Student: The target is a DUF1492 domain-containing protein from Clostridia, and the binder is a small helical protein.
Target sequence: MTAKEYLSQLDELNKKIWHKKQELIEAKSNRGISFCYDGMESERVQTSFIGSSGKPTESQALRIVSLEEDIENKIIEYMEFRHKLIDQIHDLNDGLYIDILYRRYVRNEKNFTQIAYDMGYSYKYIINKHGEALIAFEKIHQELFRNKSA
Starting binder: SMSDAQVRQEIKNIIEQMADAEKALAEGAPDAEDKRLILLNFIEPLLEDTKDDISEQFYPSMETLKEAAAILAAPEVDVDGIKEKREILEELMQ

Predicted structure:
């Protein structure tokens, strides 16, 4: 596993959280939350995507609770890993390397043209420094990147 | 976003680095692995930064760069394959 692959794991966790949140939104939409209400005849217009009683089924409710718990657990995992990465990036003791890796892998800024512009450097300079920062990260944290063969 | 002139300049820079990496990989130089990683570090950001906003004239170049990145990322680098992709890029940049 390369330094880039290791540092990219934070974004992978973020994507998993995003997908779980989309599943939750879809599960809640199947509860029939949207309905029209006008005066005393609220039953005239009902969304038909919920159960026959107008309430979520027990299975749908259990799925919603399970998704909420999964999301909370993934958020905790994300926050713990984020703190770990920030500490590991700061171990570099080079302000330029720290700033580049923090922007790219913690703030998830993927466009290096924009990173270079925001930092006031040329694109080529920032690309070079990013590569140097990854090499430095791998060397200072060698135990993370041990492999037995290429 | 990158201008056409900037994209051309970065492709030309990558062509030079491909030649350097080819030589190091073919000779088994002690820095060959570092040169491979440096080259990927130039190719991958260019592909990302141009994925949504690039002139059609560069589509063959970007496809060739994707293929080069795949060859460079393989467990055993096909050095002749890298040379082939560099020669294609050189022709496209004429």
């Amino acid at each position: 596993m390369t330094a880039k692959e290791y540092l990219s794991q934070l974004d992978e966790l973020n994507k998993k959280i995003w997908h779980k949140k989309q599943e939750l939104i879809e599960a809640k939409s199947n509860r029939g939350i949207s309905f029209c209400y006008d005066g005393m005849e609220s039953e005239r217009v009902q969304t038909s995507f919920i159960g026959s009683s107008g309430k979520p089924t027990e299975s749908q409710a259990l799925r919603i609770v399970s998704l909420e718990e999964d999301i909370e657990n993934k958020i905790i995992e994300y926050m713990e890993f984020r703190h770990k990465l920030i500490d590991q990036i700061h171990d570099l003791n080079d302000g330029l390397y720290i700033d580049i890796l923090y922007r790219r892998y913690v703030r998830n800024e993927k466009n290096f043209t924009q990173i270079a512009y925001d930092m006031g450097y040329s694109y080529k300079y920032i690309i070079n420094k990013h590569g140097e920062a990854l090499i430095a990260f791998e060397k200072i944290h060698q135990e993370l990147f041990r492999n037995k063969s290429a | 976003s990158m201008s056409d002139a900037q994209v051309r300049q970065e492709i030309k820079n990558i062509i030079e680095q491909m030649a350097d990496a080819e030589k190091a990989l073919a000779e088994g130089a002690p820095d060959a692995e570092d040169k491979r990683l440096i080259l990927l570090n130039f190719i991958e950001p260019l592909l990302e930064d141009t994925k949504d906003d690039i002139s059609e004239q560069f589509y063959p170049s970007m496809e060739t760069l994707k293929e080069a990145a795949a060859i460079l990322a393989a467990p055993e680098v096909d050095v002749d394959g890298i040379k082939e992709k560099r020669e294609i890029l050189e022709e496209l940049m004429q």
All the structures and verdicts here come from computation, and no experiment stands behind them.

Student: The first round mutates the starting design: M to I at position 2, E to V at position 44 and E to S at position 48. What do the old residues touch?

Tutor: M2, in the loop before helix 1, rests on the target's T113 and Y123. In helix 2, E44 forms a salt bridge with target K4, and E48 lies against K110. The trio is strongly disfavored by the calculation, so the starting design remains the current lead. The model finds no placement it trusts, so there are no new contacts to read. One plausible factor is charge: V44 has none to offer K4.

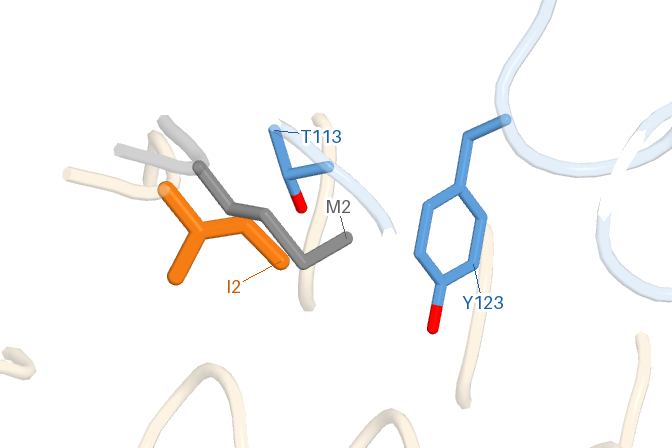
Close-up of M2I near target residues T113 and Y123, with the variant laid onto the earlier pose (old side chain gray, new one orange, target residues blue). Here and below, any dashes link polar atoms that lie close in one sampled model; the description keeps to bonds found in a majority of the models.

Student: Next come N to Y at position 13, D to E at position 34 and L to F at position 46. Is there much contact to lose?

Tutor: Very little. N13 in helix 1 only grazes target K124, D34 in helix 2 has no steady partner, and L46 in helix 2 just reaches Y123. The set is superior by the score, a plain improvement, and all three mutations are carried forward. Y13 now lies against K124 and N128 and hydrogen-bonds to N128, while F46 covers Y123. E34 makes only slight contact with I135 and K139. Elsewhere, binder D49 gains a hydrogen bond to Y123, but N41 loses its bonds to the I127 backbone and to H130. The larger aromatic side chains probably help, though the round doesn't separate the three.

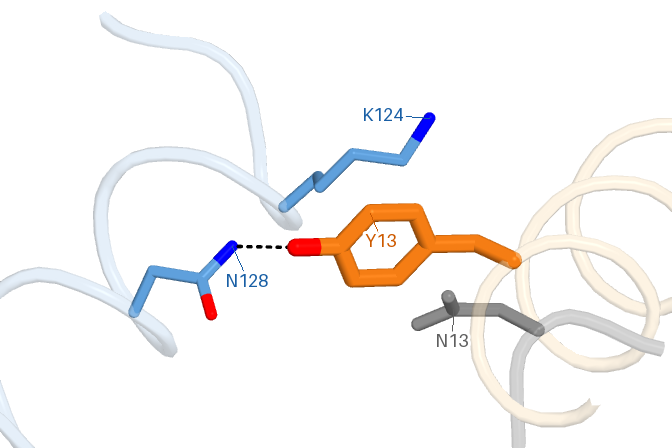
Close-up of N13Y beside target residues K124 and N128.

Student: From that new lead, take Q to L at position 6, F to M at position 42 and E to Y at position 44. What is at stake?

Tutor: Q6 in helix 1 merely brushes Y123. F42, in helix 2, covers target K124, I127 and N128, and E44 holds K4. Together these mutations are predicted to bind far more weakly, and the current lead stays. No reliable pose emerges. M42 is still greasy but lacks an aromatic ring, which may be part of the problem.

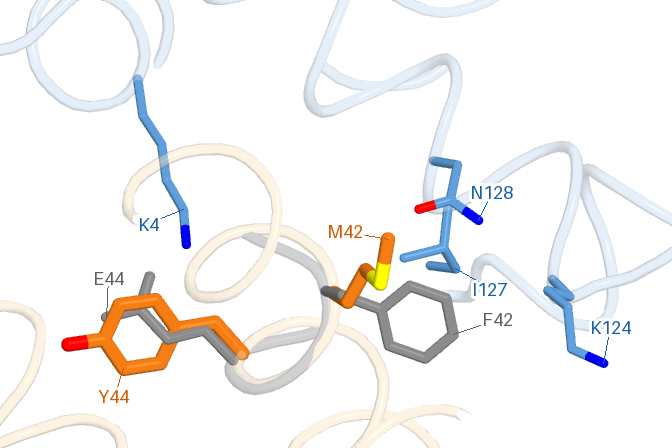
Close-up of F42M and E44Y, laid onto the earlier pose, with target residues K4, K124, I127 and N128.

Student: What about N to Y at position 41, F to H at position 42 and P to M at position 45, all in helix 2?

Tutor: In the current lead, N41 sits against target L134, F42 covers K124, I127 and N128, and P45 touches F112 and I127. The combination is predicted to be badly damaging and is dropped. This time there is a pose to inspect. Y41 adds K4 to its contacts and M45 adds K4 and H130, but H42 keeps only I127, and F46 loses Y123. The smaller, more polar H42 may fill its site poorly, at a cost the extra contacts don't repay.

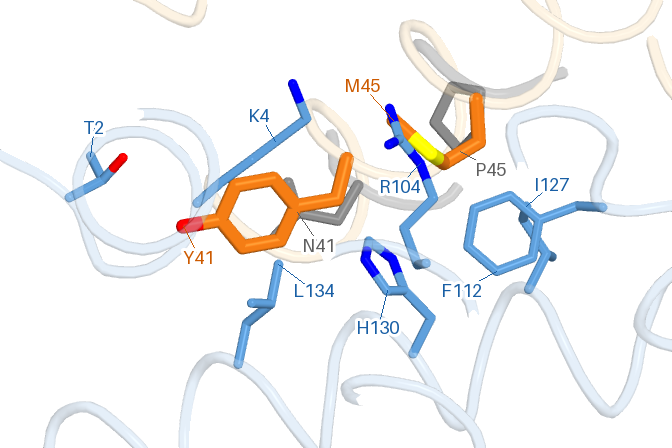
Close-up of N41Y and P45M among target residues including K4, F112, I127, H130 and L134.

Student: Now E to P at position 10, Y to F at position 13 and F to Q at position 42. Y to F looks small, doesn't it?

Tutor: It removes just a hydroxyl, but Y13 hydrogen-bonds to N128 as well as packing on K124 and N128. E10, also in helix 1, touches Y123 and K124, and F42 has its usual three neighbors. The calculation expects this set to reduce affinity greatly, so the lead is unchanged. The new pose can't be trusted. F13 can't make the tyrosine's hydrogen bond, a possible contributor among three suspects.

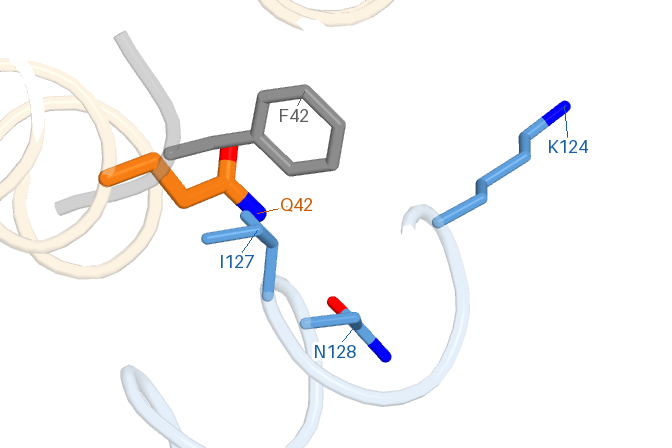
Close-up of F42Q with target residues K124, I127 and N128.

Student: Then L to R at position 37, E to M at position 44 and P to W at position 45. Could a bigger side chain at 45 reach further?

Tutor: It does reach further. L37 starts on target I135, E44 pairs with K4, and P45 touches F112 and I127. Even so, the set is far inferior by the score and isn't kept. W45 extends to K4, R104 and H130, and R37 gains a salt bridge with E138, though it also sits near the like-charged K148. N41 even regains its bonds to the I127 backbone and H130. M44, however, has no steady contact, and losing the charge pair with K4 may outweigh the gains.

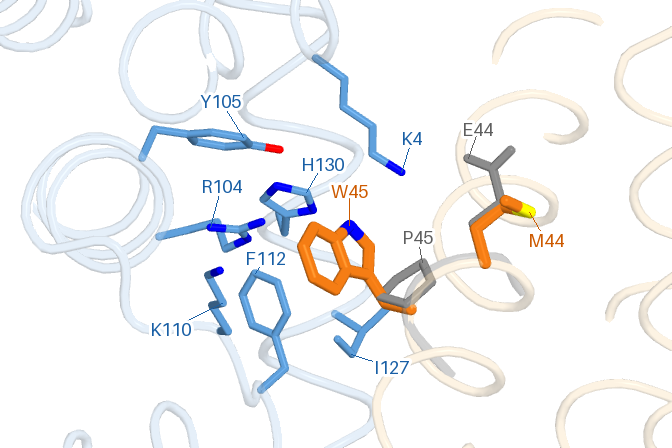
Close-up of E44M and P45W with target residues including K4, R104, F112, I127 and H130.

Student: The next mutations are Y to N at position 13, F to L at position 46 and D to R at position 49. Aren't the first two a return to the starting residues?

Tutor: They are, so R49 is the only newcomer. In the lead, D49 in helix 2 packs on N111, F112 and Y123, and hydrogen-bonds to the F112 backbone and to Y123. The trio is heavily disfavored by the calculation, and the lead holds. The model has no firm placement for it. Reversing the charge at 49 is a reasonable suspect, but not an isolated one.

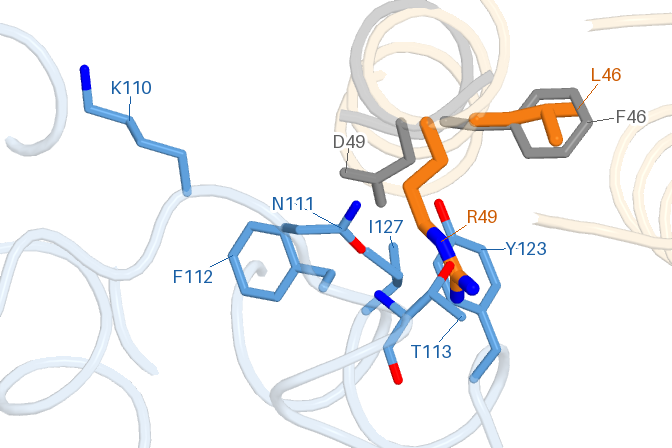
Close-up of F46L and D49R, laid onto the earlier pose, with target residues including N111, F112 and Y123.

Student: How about E to K at position 10, Y to W at position 13 and E to Q at position 34?

Tutor: E10 lies near Y123 and K124, Y13 contacts K124 and N128, and E34 only skims I135 and K139. This version is predicted to bind much more weakly, so nothing is adopted. Its pose is too uncertain to interpret. K10 would put a positive charge near the target's positive K124, which may well be unfavorable.

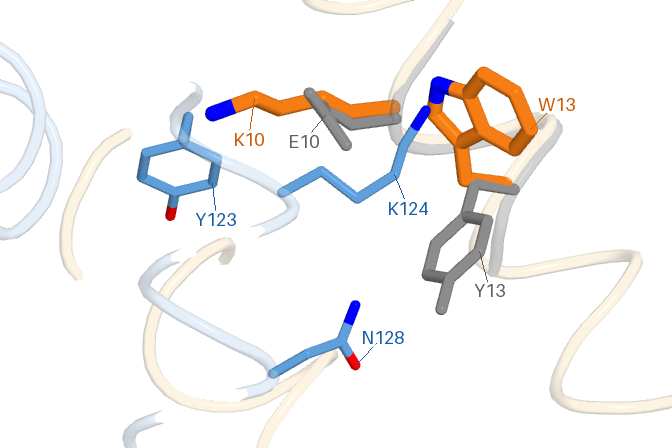
Close-up of E10K and Y13W, laid onto the earlier pose, with target residues Y123, K124 and N128.

Student: This round has Y to N at position 13 again, with A to S at position 73 in helix 3 and K to E at position 83 in helix 4. Do those last two touch the target?

Tutor: Neither has a steady contact; only Y13 does. The set is expected to reduce affinity by a wide margin, and the lead survives. Again no dependable pose appears. N13 gives up the aromatic surface over K124 and N128, which may matter, but the distant mutations can't be cleared of blame.

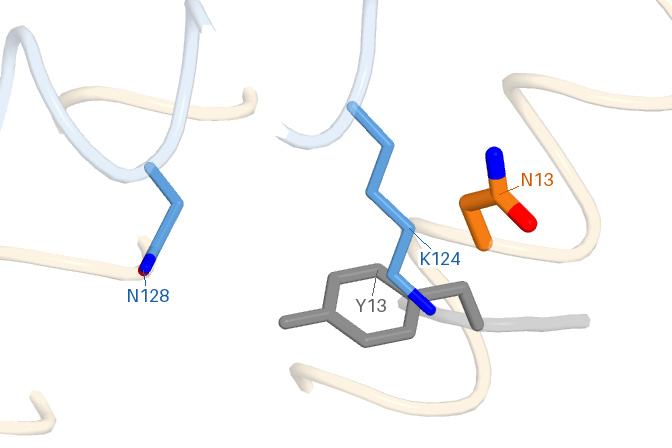
Close-up of Y13N beside target residues K124 and N128.

Student: Try M to T at position 2, F to V at position 42 and F to M at position 46.

Tutor: M2 and F46 both rest on Y123, and F42 covers K124, I127 and N128. By the score this set is far inferior, and the lead stays put. The binder's placement is left unresolved. Two aromatic rings disappear at once, a likely but unproven cause.

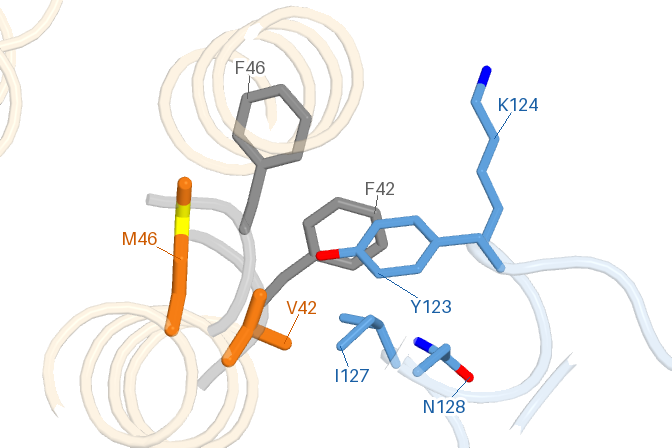
Close-up of F42V and F46M with target residues Y123, K124, I127 and N128.

Student: Now Q to H at position 9, E to D at position 44 and F to Y at position 46. D keeps the negative charge, so is K4 still satisfied?

Tutor: That is the question, since E44 pairs with K4 while Q9 in helix 1 only grazes K124 and F46 packs on Y123. The set is predicted to be severely damaging and goes no further. Without a confident pose, the K4 pairing can't be checked. D is shorter than E, so it may not reach K4 as well.

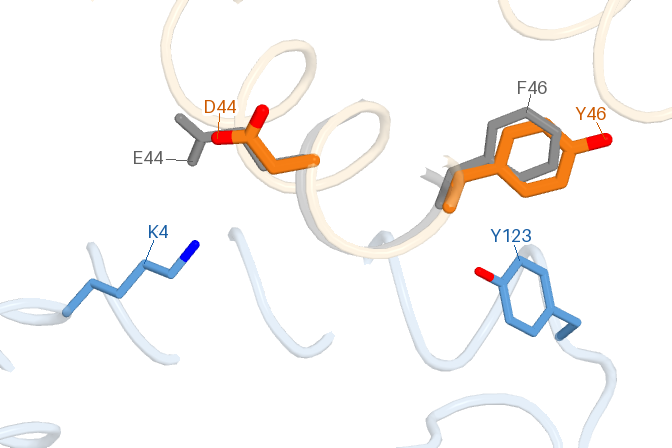
Close-up of E44D and F46Y with target residues K4 and Y123.

Student: Next: Y to W at position 13, N to L at position 41 and D to V at position 49.

Tutor: Y13 holds K124 and N128, N41 sits on L134, and D49 bonds to the F112 backbone and Y123. The calculation disfavors the change strongly, and the lead is retained. The binder moves to a different place: W13 meets target Y78 and R82, L41 meets I17, K21 and I75, and V49 has no steady contact. V49 can't replace the hydrogen bonds of D49, which may help to loosen the original pose.

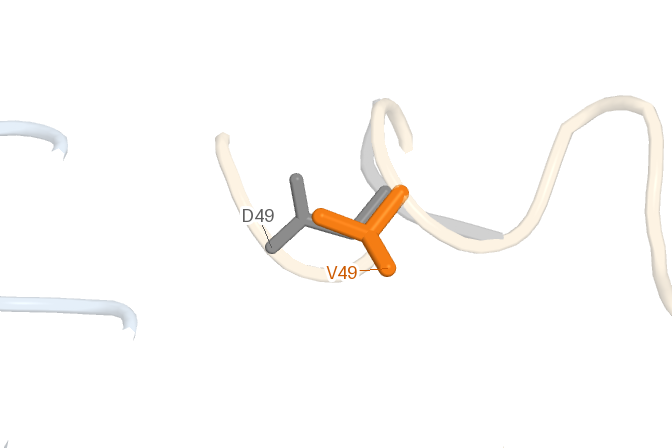
Close-up of D49V, with the old binder laid onto the new pose and no target residue near enough to be drawn.

Student: And S to G at position 1, Y to N at position 13 and N to D at position 41?

Tutor: S1 has no steady contact, Y13 has its K124 and N128 contacts, and N41 packs on L134. The trio is predicted to bind far more weakly, so it is set aside. No trustworthy pose comes out. D41 would bring a charge up to greasy L134, one possible penalty.

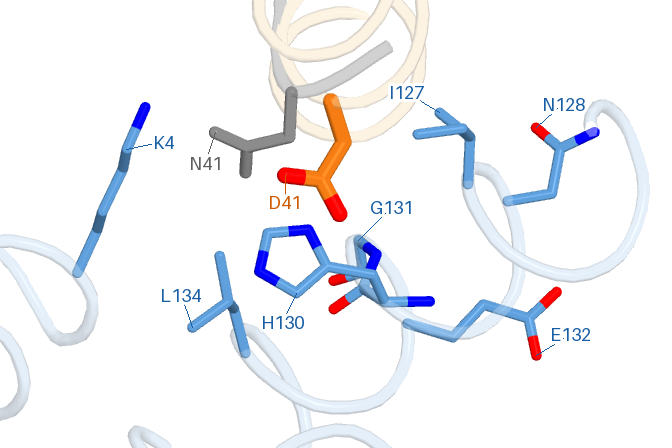
Close-up of N41D, laid onto the earlier pose, with target residues including I127, H130, G131 and L134.

Student: Consider E to L at position 10, Y to Q at position 13 and E to D at position 34. Two good contacts seem to be at risk.

Tutor: Yes: E10 touches Y123 and K124, and Y13 packs on K124 and N128 and bonds to N128. E34 barely meets I135 and K139. Still, the set is predicted to be tolerated, scoring about level with the lead, which is kept. L10 retains Y123 and Q13 retains K124. D34 now packs on I135 and forms a salt bridge with K139, and binder Q17 picks up a hydrogen bond to N128. Those polar gains may offset the losses.

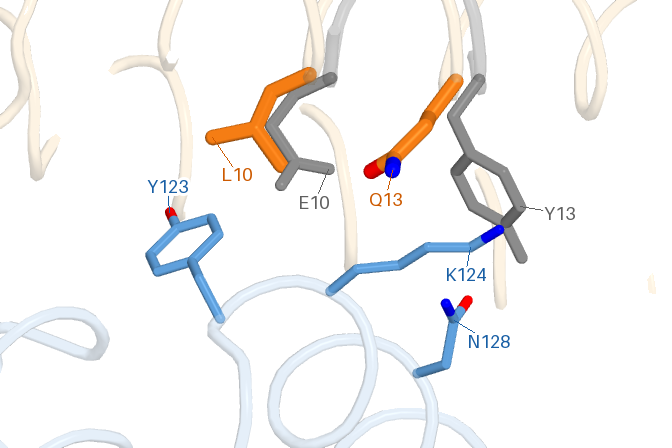
Close-up of E10L and Y13Q with target residues Y123, K124 and N128.

Student: What do S to L at position 1, Q to E at position 9 and F to Y at position 46 do?

Tutor: S1 starts with no steady contact, Q9 grazes K124, and F46 packs on Y123. The outcome is expected to be much reduced affinity, and the lead stands. Y46 still packs on Y123, L1 and E9 find no steady partner, and D49 loses its contact with N111. These modest changes don't explain so large a drop.

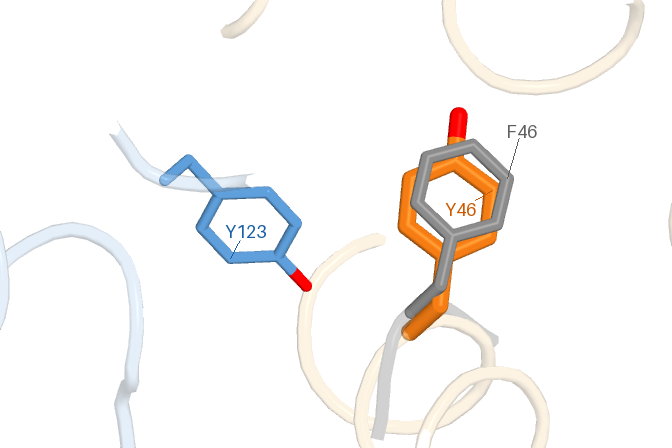
Close-up of F46Y beside target residue Y123.

Student: Now F to Y at position 42, P to V at position 45 and V to Y at position 79.

Tutor: F42 covers K124, I127 and N128, P45 touches F112 and I127, and V79 in helix 4 has no steady contact. The set is predicted to be advantageous, plainly ahead of the lead, and all three mutations are adopted. Y42 and V45 keep the same neighbors, and Y79 still touches nothing steadily. Elsewhere, E10 gains a salt bridge with K124 and N41 regains its bonds to the I127 backbone and H130, while F46 loses Y123. The added polar contacts may help, but similar ones appeared alongside W45 in a losing set, so they aren't sufficient alone.

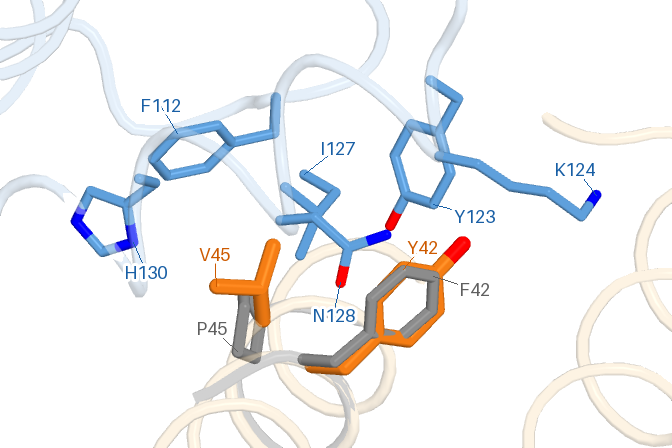
Close-up of F42Y and P45V with target residues including F112, K124, I127, N128 and H130.

Student: So which design is best overall?

Tutor: This last one, with Y13, E34, Y42, V45, F46 and Y79. It is far superior to the starting design by the score.
Best design: SMSDAQVRQEIKYIIEQMADAEKALAEGAPDAEEKRLILLNYIEVFLEDTKDDISEQFYPSMETLKEAAAILAAPEVDYDGIKEKREILEELMQ

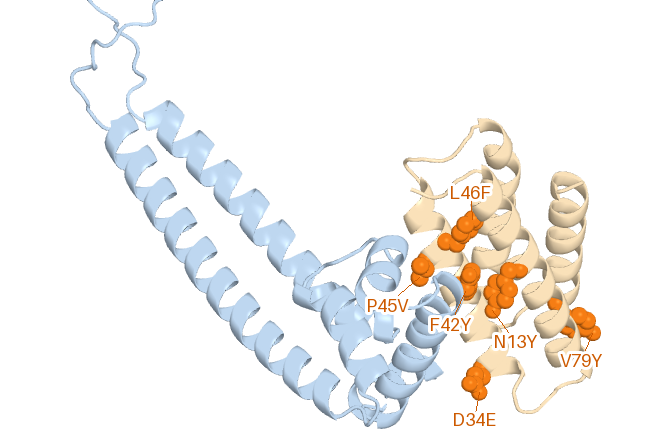
The whole complex, target pale blue and binder pale orange, with side chains that differ from the start shown as orange spheres.

Student: What does this target want from a binder?

Tutor: The predictions favor a helix 2 that carries most of the interface. Position 42 wants an aromatic side chain, F or Y, over K124, I127 and N128; M, H, Q and V all appear in losing sets. Position 44 favors E opposite K4, and even D fares badly in company. Position 49 favors D for the F112 backbone and Y123, and position 41 favors N, which can bond to the I127 backbone and H130. At 45, compact P or V does better than M or W, despite their wider contacts.

In helix 1, Y13 suits K124 and N128, though Q is tolerated in one combination. E10 suits K124, and L is tolerated in that same combination, while K risks repulsion. F46 belongs to both improved designs, yet its contact with Y123 comes and goes.

Avoid removing or reversing charge at 44 and 49, and don't count contacts as proof of better binding. Since the mutations came in threes, these are preferences to test singly, not settled rules.